# Mutating a minibinder against a DeoR-like repressor sensor domain protein

The target was a DeoR-like transcriptional repressor C-terminal sensor domain-containing protein from Actinomycetes.

Target sequence: MAAAALDLLPGAEGSIVLDGGTTTAALAELLPAERRLLAVTSSVPIAARLSAAPGVTLHVLGGRVRGVTQCAVGETTVRALSELRVDVAFLGANGISPTHGFTTPDDAEASVKRAMVRAGQRVVVLADSSKLDREHLVRFAAPEDVDVLVTDAEADPGVVAELEKAGIDVVLA

Starting binder sequence: QEYFEFDDEGMQIVVMLLKYLQEGNLDAFEEYWEKNKGYIDENFSDEAKQFLLDMLDAARARAAQ

Structure prediction before any mutation:
């Protein structure tokens, strides 16, 4: 999934938001130095990785860091994101329903993800097929808010067809 | 569960400390902590400091095996 997301990076000197999670962390490891991207993240582990990445300009969002996820949440984080506009926002999701949208179990994380969606001129979700046809407590994006879903080849073709009908470009990797 | 509040400068310190942990460079972690001790002592909660030091201790225990 991360390698397929490389094709979705903006051009030279472009800007991205990286949500926390293993798939977005894998993408962070692959960022091409010559692209000279500005990368914005709330994830301490991703920020630590990118601090040594050649060519990447890193913007770390402060706030209340959750010990479990090691990602910043809260009003300060959301406010900082609300003042940003980036070329592409890359997010994870815990549940994806073609009719309801993109969900996560925690309200504080959902508020940050919602702000990331608004900050992105293009919104890309990275999620394996086990997340499809699932709903968690808090929605952070409706189907129309997401441009691309990158998932794996085990995705149910029926669910993929429904997502595409909702206007989402589904990339099977 | 647990939350730790960091401003922008504090977050930069945390990011560097985690970088050293990711690299296995535990001496650099301790040197960087000592260099920034004034800021850490003034601006980090006791719980945040203990959380970071516990990560160092766990990493040192693994390295001694």
């Amino acid at each position: 999934m991360a390698a397929a997301a490389l094709d979705l990076l903006p051009g030279a000197e472009g800007s991205i938001v990286l949500d926390g999670g293993t798939t977005t962390a894998a993408l962070a490891e692959l960022l091409p130095a010559e692209r000279r991207l500005l990368a914005v993240t709330s994830s301490v582990p991703i920020a630590a990785r990118l601090s040594a990445a050649p060519g990447v300009t890193l913007h770390v969002l402060g706030g209340r860091v959750r010990g479990v996820t090691q990602c910043a949440v809260g009003e300060t984080t959301v406010r900082a994101l609300s003042e940003l506009r980036v070329d592409v926002a890359f997010l994870g999701a815990n549940g994806i329903s073609p009719t309801h949208g993109f969900t996560t179990p925690d309200d504080a994380e959902a508020s940050v993800k919602r702000a990331m969606v608004r900050a992105g001129q293009r919104v890309v979700v990275l999620a394996d097929s086990s997340k499809l046809d699932r709903e968690h407590l808090v929605r952070f994006a409706a189907p129309e808010d997401v441009d691309v879903l990158v998932t794996d080849a085990e995705a149910d073709p029926g669910v993929v067809a429904e997502l595409e009908k909702a206007g989402i470009d589904v990339v099977l990797a | 569960q647990e939350y730790f509040e960091f401003d922008d400068e504090g977050m930069q310190i945390v990011v560097m400390l985690l970088k050293y942990l990711q690299e296995g460079n535990l001496d650099a972690f301790e040197e960087y902590w000592e260099k920034n001790k004034g800021y850490i002592d003034e601006n980090f909660s006791d719980e945040a400091k203990q959380f970071l030091l516990d990560m160092l201790d766990a990493a040192r225990a693994r390295a001694a095996q």

All structures and effects on binding described here came from computational prediction, not from laboratory measurement.

## The binder's first helix and its strand

Trial 1 changed Val15 to Leu in the binder's first helix and was predicted to reduce affinity. Neither version could be placed confidently on the target, so no contacts explained the result. The starting design remained the parent, the best design so far.

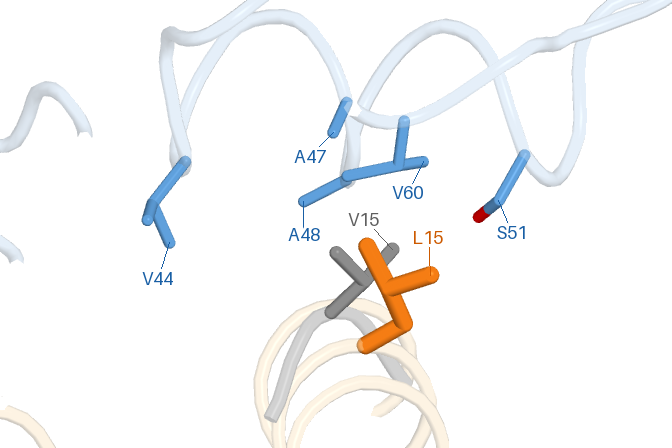
Val15 to Leu, with the old side chain gray, the new one orange, and target Val44, Ala47, Ala48, Ser51 and Val60 blue. These views use one predicted model apiece and draw its polar contacts as dashes; only those that persist from model to model count as bonds in the text.

In trial 2, with Tyr3 to Glu in the binder's strand, the target was predicted to be engaged far better than by the parent. The binder now had a defined pose, in which Glu3 lay against target Arg64 and Arg66 and formed salt bridges with them. Glutamate suits such basic neighbours, although this trial alone could not show whether its charge was needed. The mutation was carried forward.

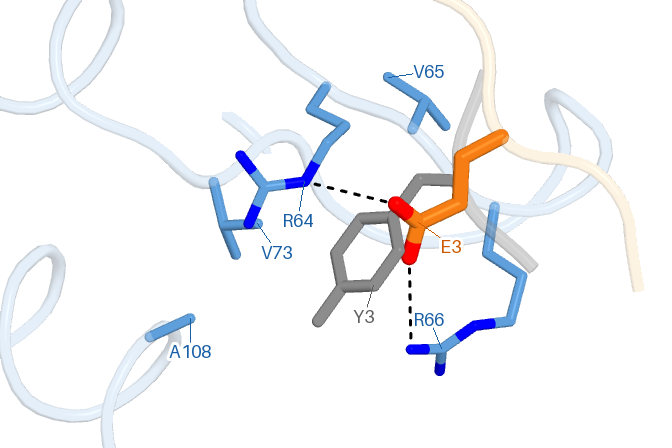
Tyr3 to Glu, with target residues including Arg64, Val65 and Arg66.

Trial 3, Phe4 to Tyr, made the modelled binder far less sticky toward the target. In the parent's strand, Phe4 shared a backbone hydrogen bond with target Val65 and rested against Val68. With tyrosine, no reliable pose remained, suggesting that a polar hydroxyl was poorly accommodated here.

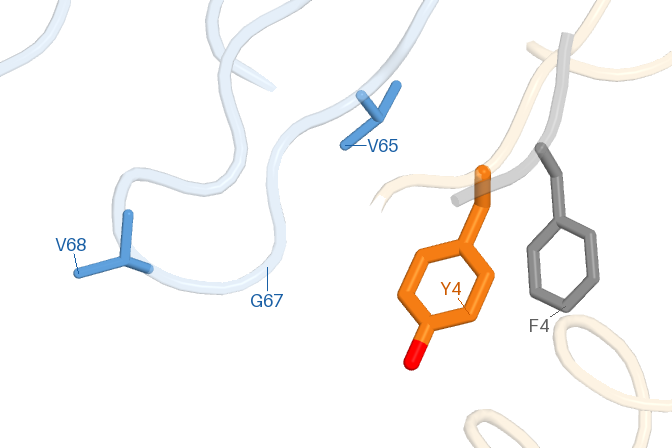
Phe4 to Tyr beside target Val65, Gly67 and Val68.

Trial 4, Phe4 to Glu, greatly weakened predicted affinity. The pose that had brought Phe4 to target Val65 and Val68 again became uncertain. A charged group was probably costly in a place suited to a hydrophobic ring.

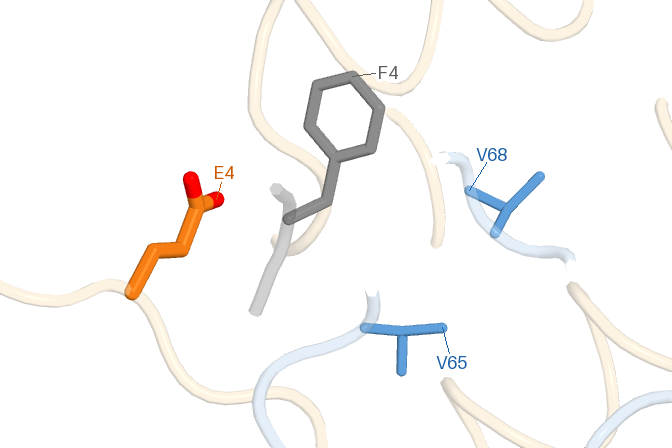
Phe4 to Glu, laid onto the parent's pose, with target Val65 and Val68.

Trial 5, Glu3 to Asp, was predicted to be strongly affinity-reducing. Aspartate still touched target Arg64 and Arg66, but lost the salt bridge to Arg66 and hydrogen-bonded to the backbone of Gly67. Nearby contacts shifted, with binder Phe4 and Phe6 leaving target Val68. Because the charge was unchanged, the shorter reach was the likely difficulty.

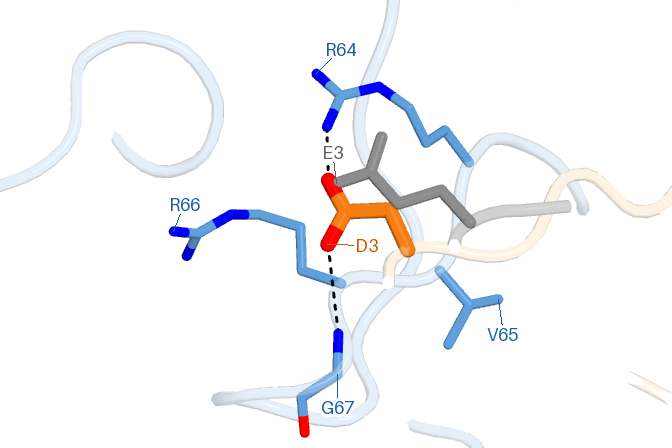
Glu3 to Asp beside target Arg64, Val65, Arg66 and Gly67.

## The helices and the strand beside them

With Leu18 to Val in the binder's first helix, trial 6 was predicted to engage the target better than the parent. Leu18 had touched target Val68, whereas Val18 met Val44 and Ala48 on a target helix. Binder Val14 also reached Val44, while binder Glu5 and Phe6 gained contact with target Arg64 and Val65, respectively.

In exchange, binder Phe4 and Phe6 left target Val68, and binder Asp8 lost its hydrogen bond to target His59. The smaller side chain may have let the binder settle against the hydrophobic face of the target helix. This variant became the parent.

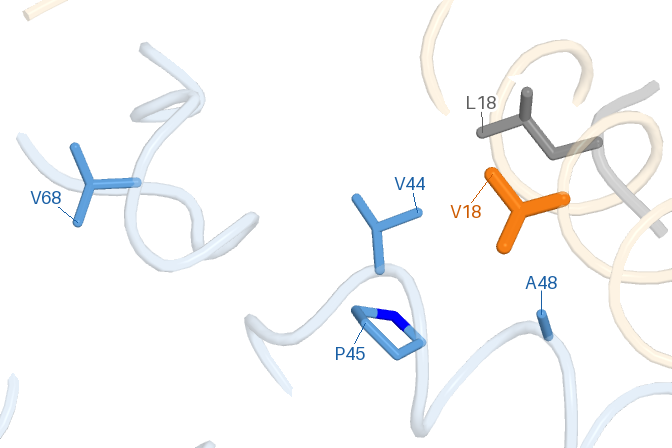
Leu18 to Val with target Val44, Pro45, Ala48 and Val68.

Trial 7, Met55 to Asn in the third helix, rendered the binder less sticky in the prediction. Met55 had only grazed target Gln70, and asparagine made no persistent contact. Binder Val14 and Phe51 also lost their packing against target Val44 and Gly67, respectively, so methionine may have helped hold other interface residues in position.

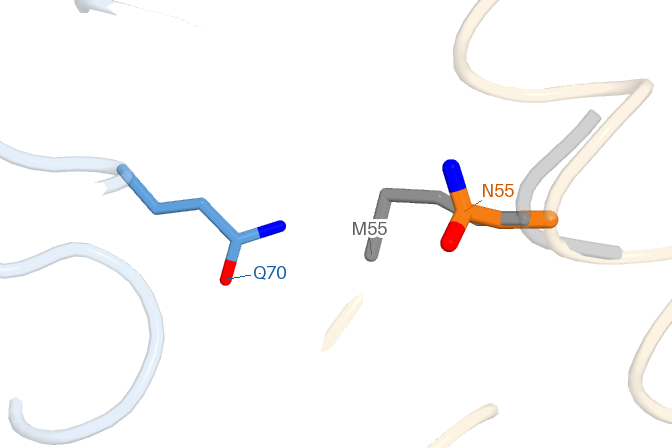
Met55 to Asn near target Gln70.

Trial 8, Glu3 to Leu, left predicted affinity about as it was. Leucine lay along target Arg64 and Arg66 without salt bridges, while binder Phe51 gained contact with target Gln70 and binder Lys19 left target Ala52. Packing against the long arginine side chains apparently could substitute for charge pairing in this parent. Glu3 was retained.

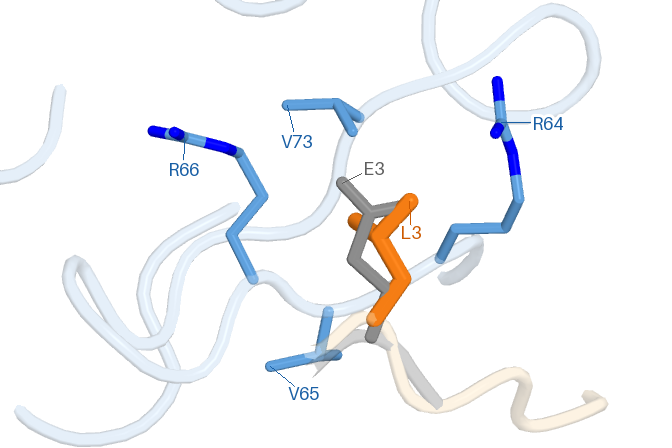
Glu3 to Leu beside target Arg64, Val65, Arg66 and Val73.

Trial 9, Leu26 to Phe in the binder's second helix, was computed to enhance affinity. Neither residue made steady contact with the target, so the contacts did not explain the gain. An effect on the binder's own packing was one possibility. Phe26 was carried forward.

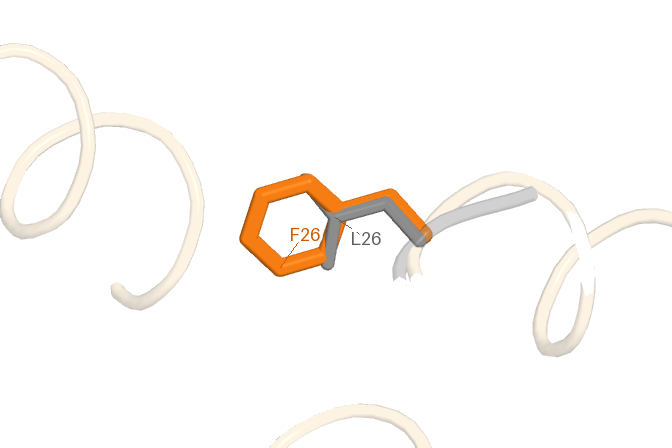
Leu26 to Phe, with no target residue close enough to be drawn.

With Val15 to Gln, trial 10 was predicted to engage the target far worse than the parent. Binder Val15 had nestled against target Ala47, Ala48 and Val60, and the variant had no dependable pose. This nonpolar patch offered an amide little compensation for losing water. Together with the leucine trial, the result suggested a preference for a side chain both small and hydrophobic.

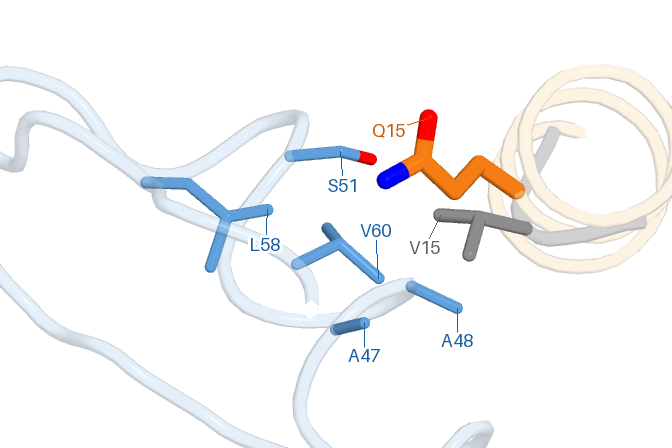
Val15 to Gln with target Ala47, Ala48, Ser51, Leu58 and Val60.

## Around the target's strand and loop

Trial 11, Phe51 to Val in the third helix, made the modelled binder less sticky. The ring had covered target Gly67 and Gln70, whereas valine touched Val68, as binder Phe4, Phe6 and Leu52 now did. Binder Gln22 also lost its hydrogen bond to the backbone of target Pro45. Removing the ring appeared to shift the binder into a less favorable seat.

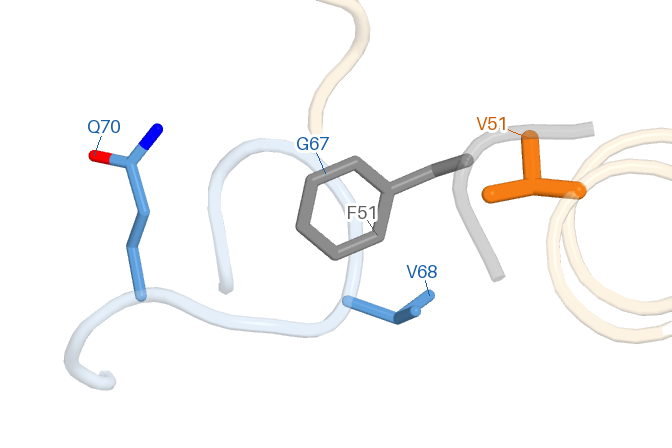
Phe51 to Val near target Gly67, Val68 and Gln70.

Trial 12, Glu3 to Lys, sharply weakened computed affinity. The packing and salt bridges with target Arg64 and Arg66 disappeared, and lysine found no stable partner. The backbone hydrogen bond between binder Glu2 and target Gly67 was lost too. Repulsion between positive charges probably pushed this end of the strand away.

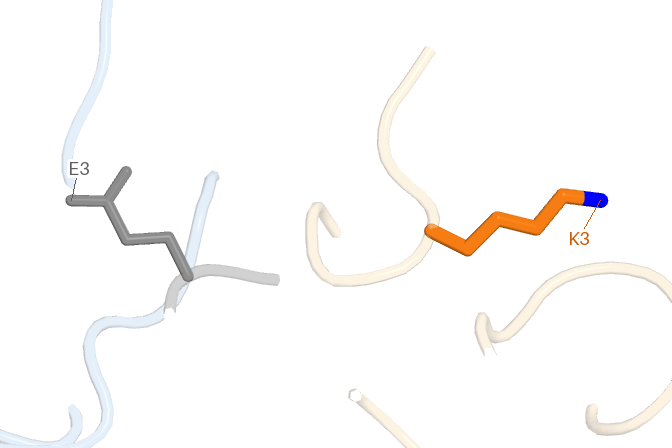
Glu3 to Lys, with the parent laid onto the new pose and no target residue close enough to be drawn.

Trial 13, Phe4 to Met, was predicted to be affinity-reducing. Both residues made the same backbone hydrogen bond with target Val65, so the contacts did not account for the difference. Considered alongside tyrosine and glutamate, methionine suggested that hydrophobicity preserved the pose, while a rigid, nonpolar ring supported the strand better.

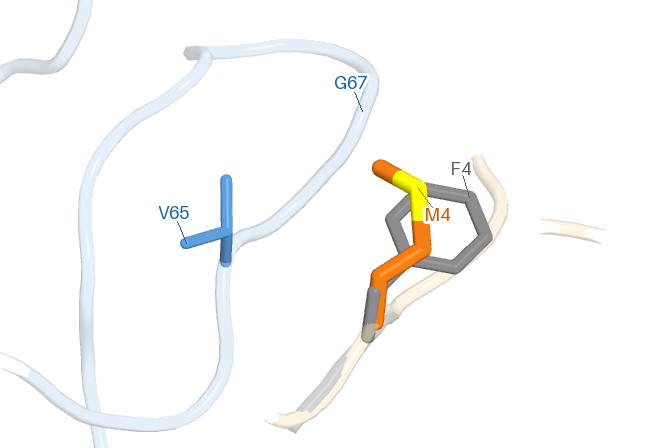
Phe4 to Met beside target Val65 and Gly67.

With Glu2 to Lys in the loop before the binder's strand, trial 14 was predicted to engage the target about as well as the parent. The backbone hydrogen bond to target Gly67 persisted. That bond did not involve the side chain, which probably explained why charge reversal was tolerated here, unlike at position 3. The mutation was not kept.

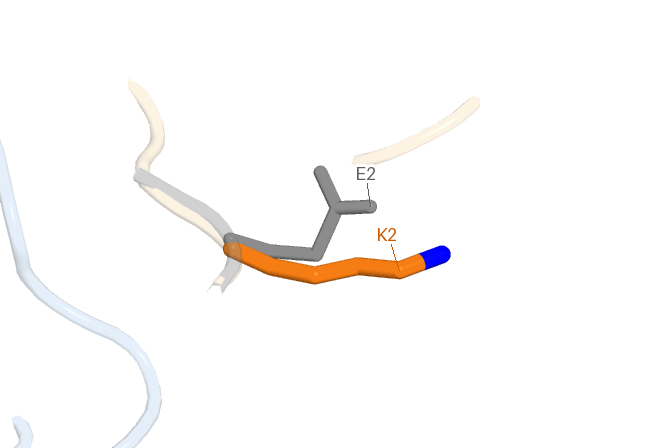
Glu2 to Lys, with no target residue near enough to be shown.

Trial 15, Phe51 to Trp, rendered the binder stickier in the prediction. Tryptophan preserved the packing against target Gly67 and Gln70, extended it to Val65, and hydrogen-bonded to the backbone of Gly67, although binder Gln1 lost contact with target Val68. The indole offered a broader surface and an NH donor, either of which could have helped. Trp51 joined the parent.

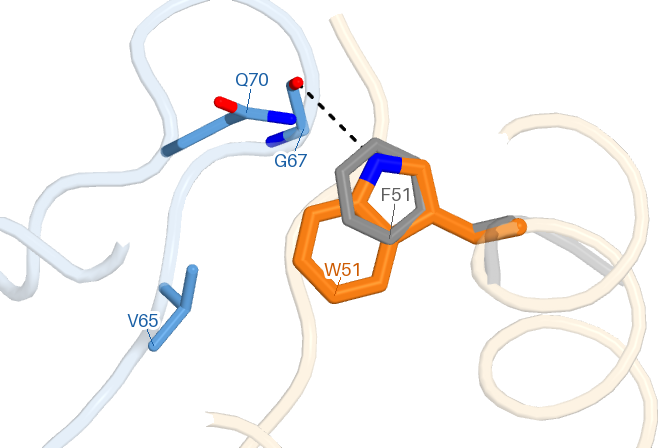
Phe51 to Trp with target Val65, Gly67 and Gln70.

## Charged positions on the binder's helix, strand and loop

Trial 16, Lys19 to Met in the binder's first helix, left predicted affinity essentially unchanged. Lysine had rested on target Ala48, and methionine touched Ala52 as well. The hydrocarbon portion of lysine may already have supplied the useful packing, and Lys19 stayed.

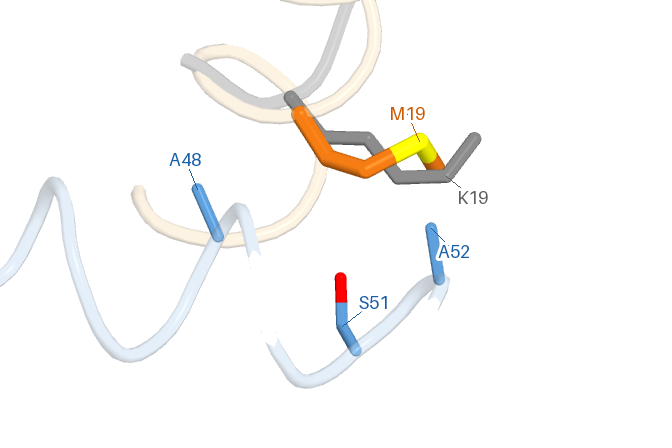
Lys19 to Met near target Ala48, Ser51 and Ala52.

Trial 17, Glu5 to Gln in the binder's strand, was computed to be roughly affinity-neutral. Glu5 had leaned against target Arg64 without forming a salt bridge, whereas glutamine only brushed Gly63 and Arg64. Neither the charge nor the closer packing seemed to contribute much, and the parent was retained.

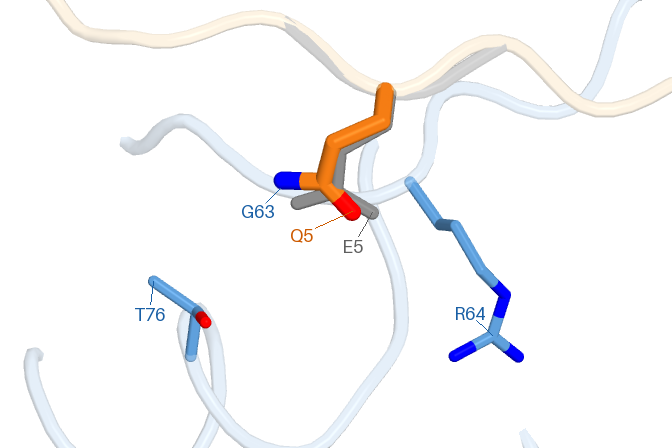
Glu5 to Gln near target Gly63, Arg64 and Thr76.

With Glu3 to Tyr, trial 18 restored the starting residue and was predicted to engage the target about as well as the parent. Tyrosine gave up the salt bridges but lay against target Arg64 and Arg66 and reached Val73. Glu3 was kept.

The opposite exchange had brought a large gain in trial 2. The mutations accepted since then may have made the pose less dependent on glutamate, illustrating how a residue's value can change with the surrounding sequence.

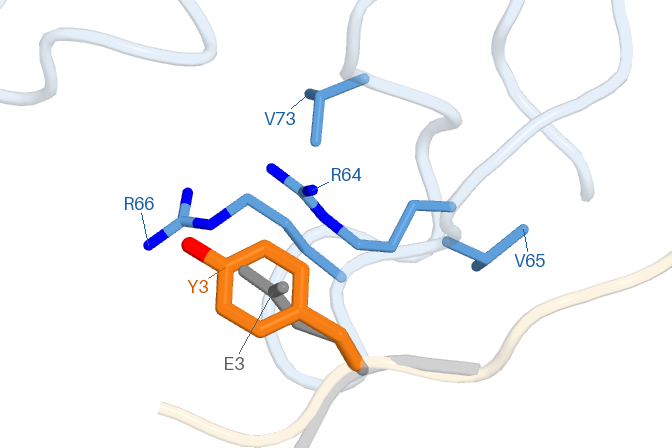
Glu3 to Tyr beside target Arg64, Val65, Arg66 and Val73.

Trial 19, Glu2 to Met, left expected affinity much as it was and was not adopted. Like glutamate and lysine, methionine maintained the backbone hydrogen bond with target Gly67, again suggesting that this binder position acted through its main chain.

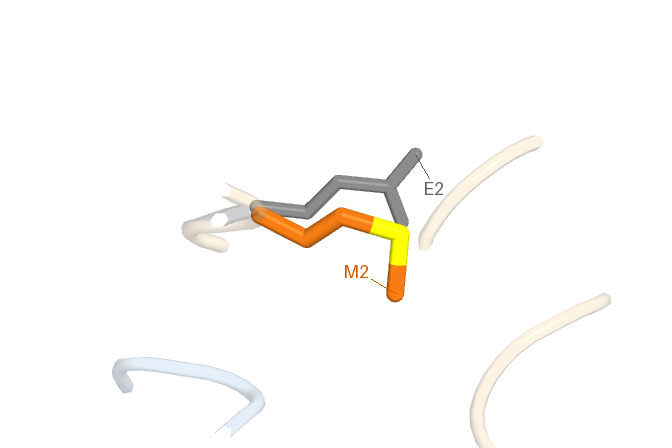
Glu2 to Met, with no target residue close enough to be drawn.

## What the target wants from a binder

The best design came from trial 15 and combined Tyr3 to Glu, Leu18 to Val, Leu26 to Phe and Phe51 to Trp. It was predicted to bind far better than the starting design, with a confidently modelled interface.

Final binder sequence: QEEFEFDDEGMQIVVMLVKYLQEGNFDAFEEYWEKNKGYIDENFSDEAKQWLLDMLDAARARAAQ

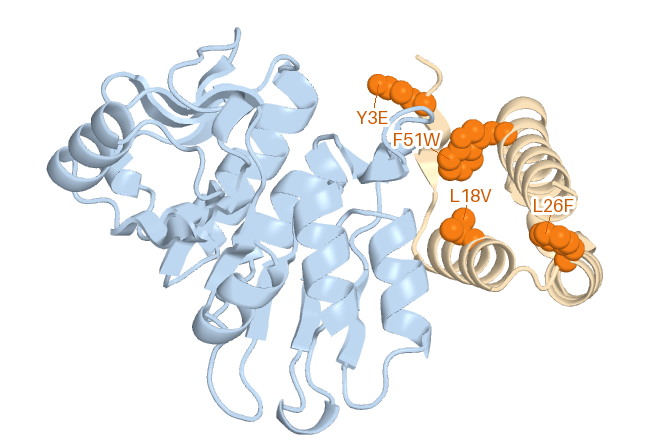
The final complex, with the target pale blue, the binder pale orange, and side chains that differ from the start shown as orange spheres.

The predictions favored a binder whose backbone at positions 2, 4 and 6 paired with target Gly67, Val65 and Gly63, respectively. Phenylalanine was preferred at position 4. Position 3 called for a side chain that could lie along target Arg64 and Arg66: glutamate served, and leucine or tyrosine matched it in later parents.

On the binder's first helix, Met11, Val14, Val15 and Val18 covered the hydrophobic surface around target Val44, Ala48 and Val60, with compact valines favored at 15 and 18. Binder Gln22 added hydrogen bonds to the backbone of target Pro45 and Arg49. Elsewhere in the binder, the predictions favored tryptophan at 51, against target Val65, Gly67 and Gln70, along with Phe26 and Met55, whose roles were probably indirect.

Binder positions 2, 5 and 19 tolerated the substitutions tried. The predictions argued against aspartate or lysine at 3, tyrosine, glutamate or methionine at 4, a larger or polar residue at 15, a small residue at 51, and asparagine at 55.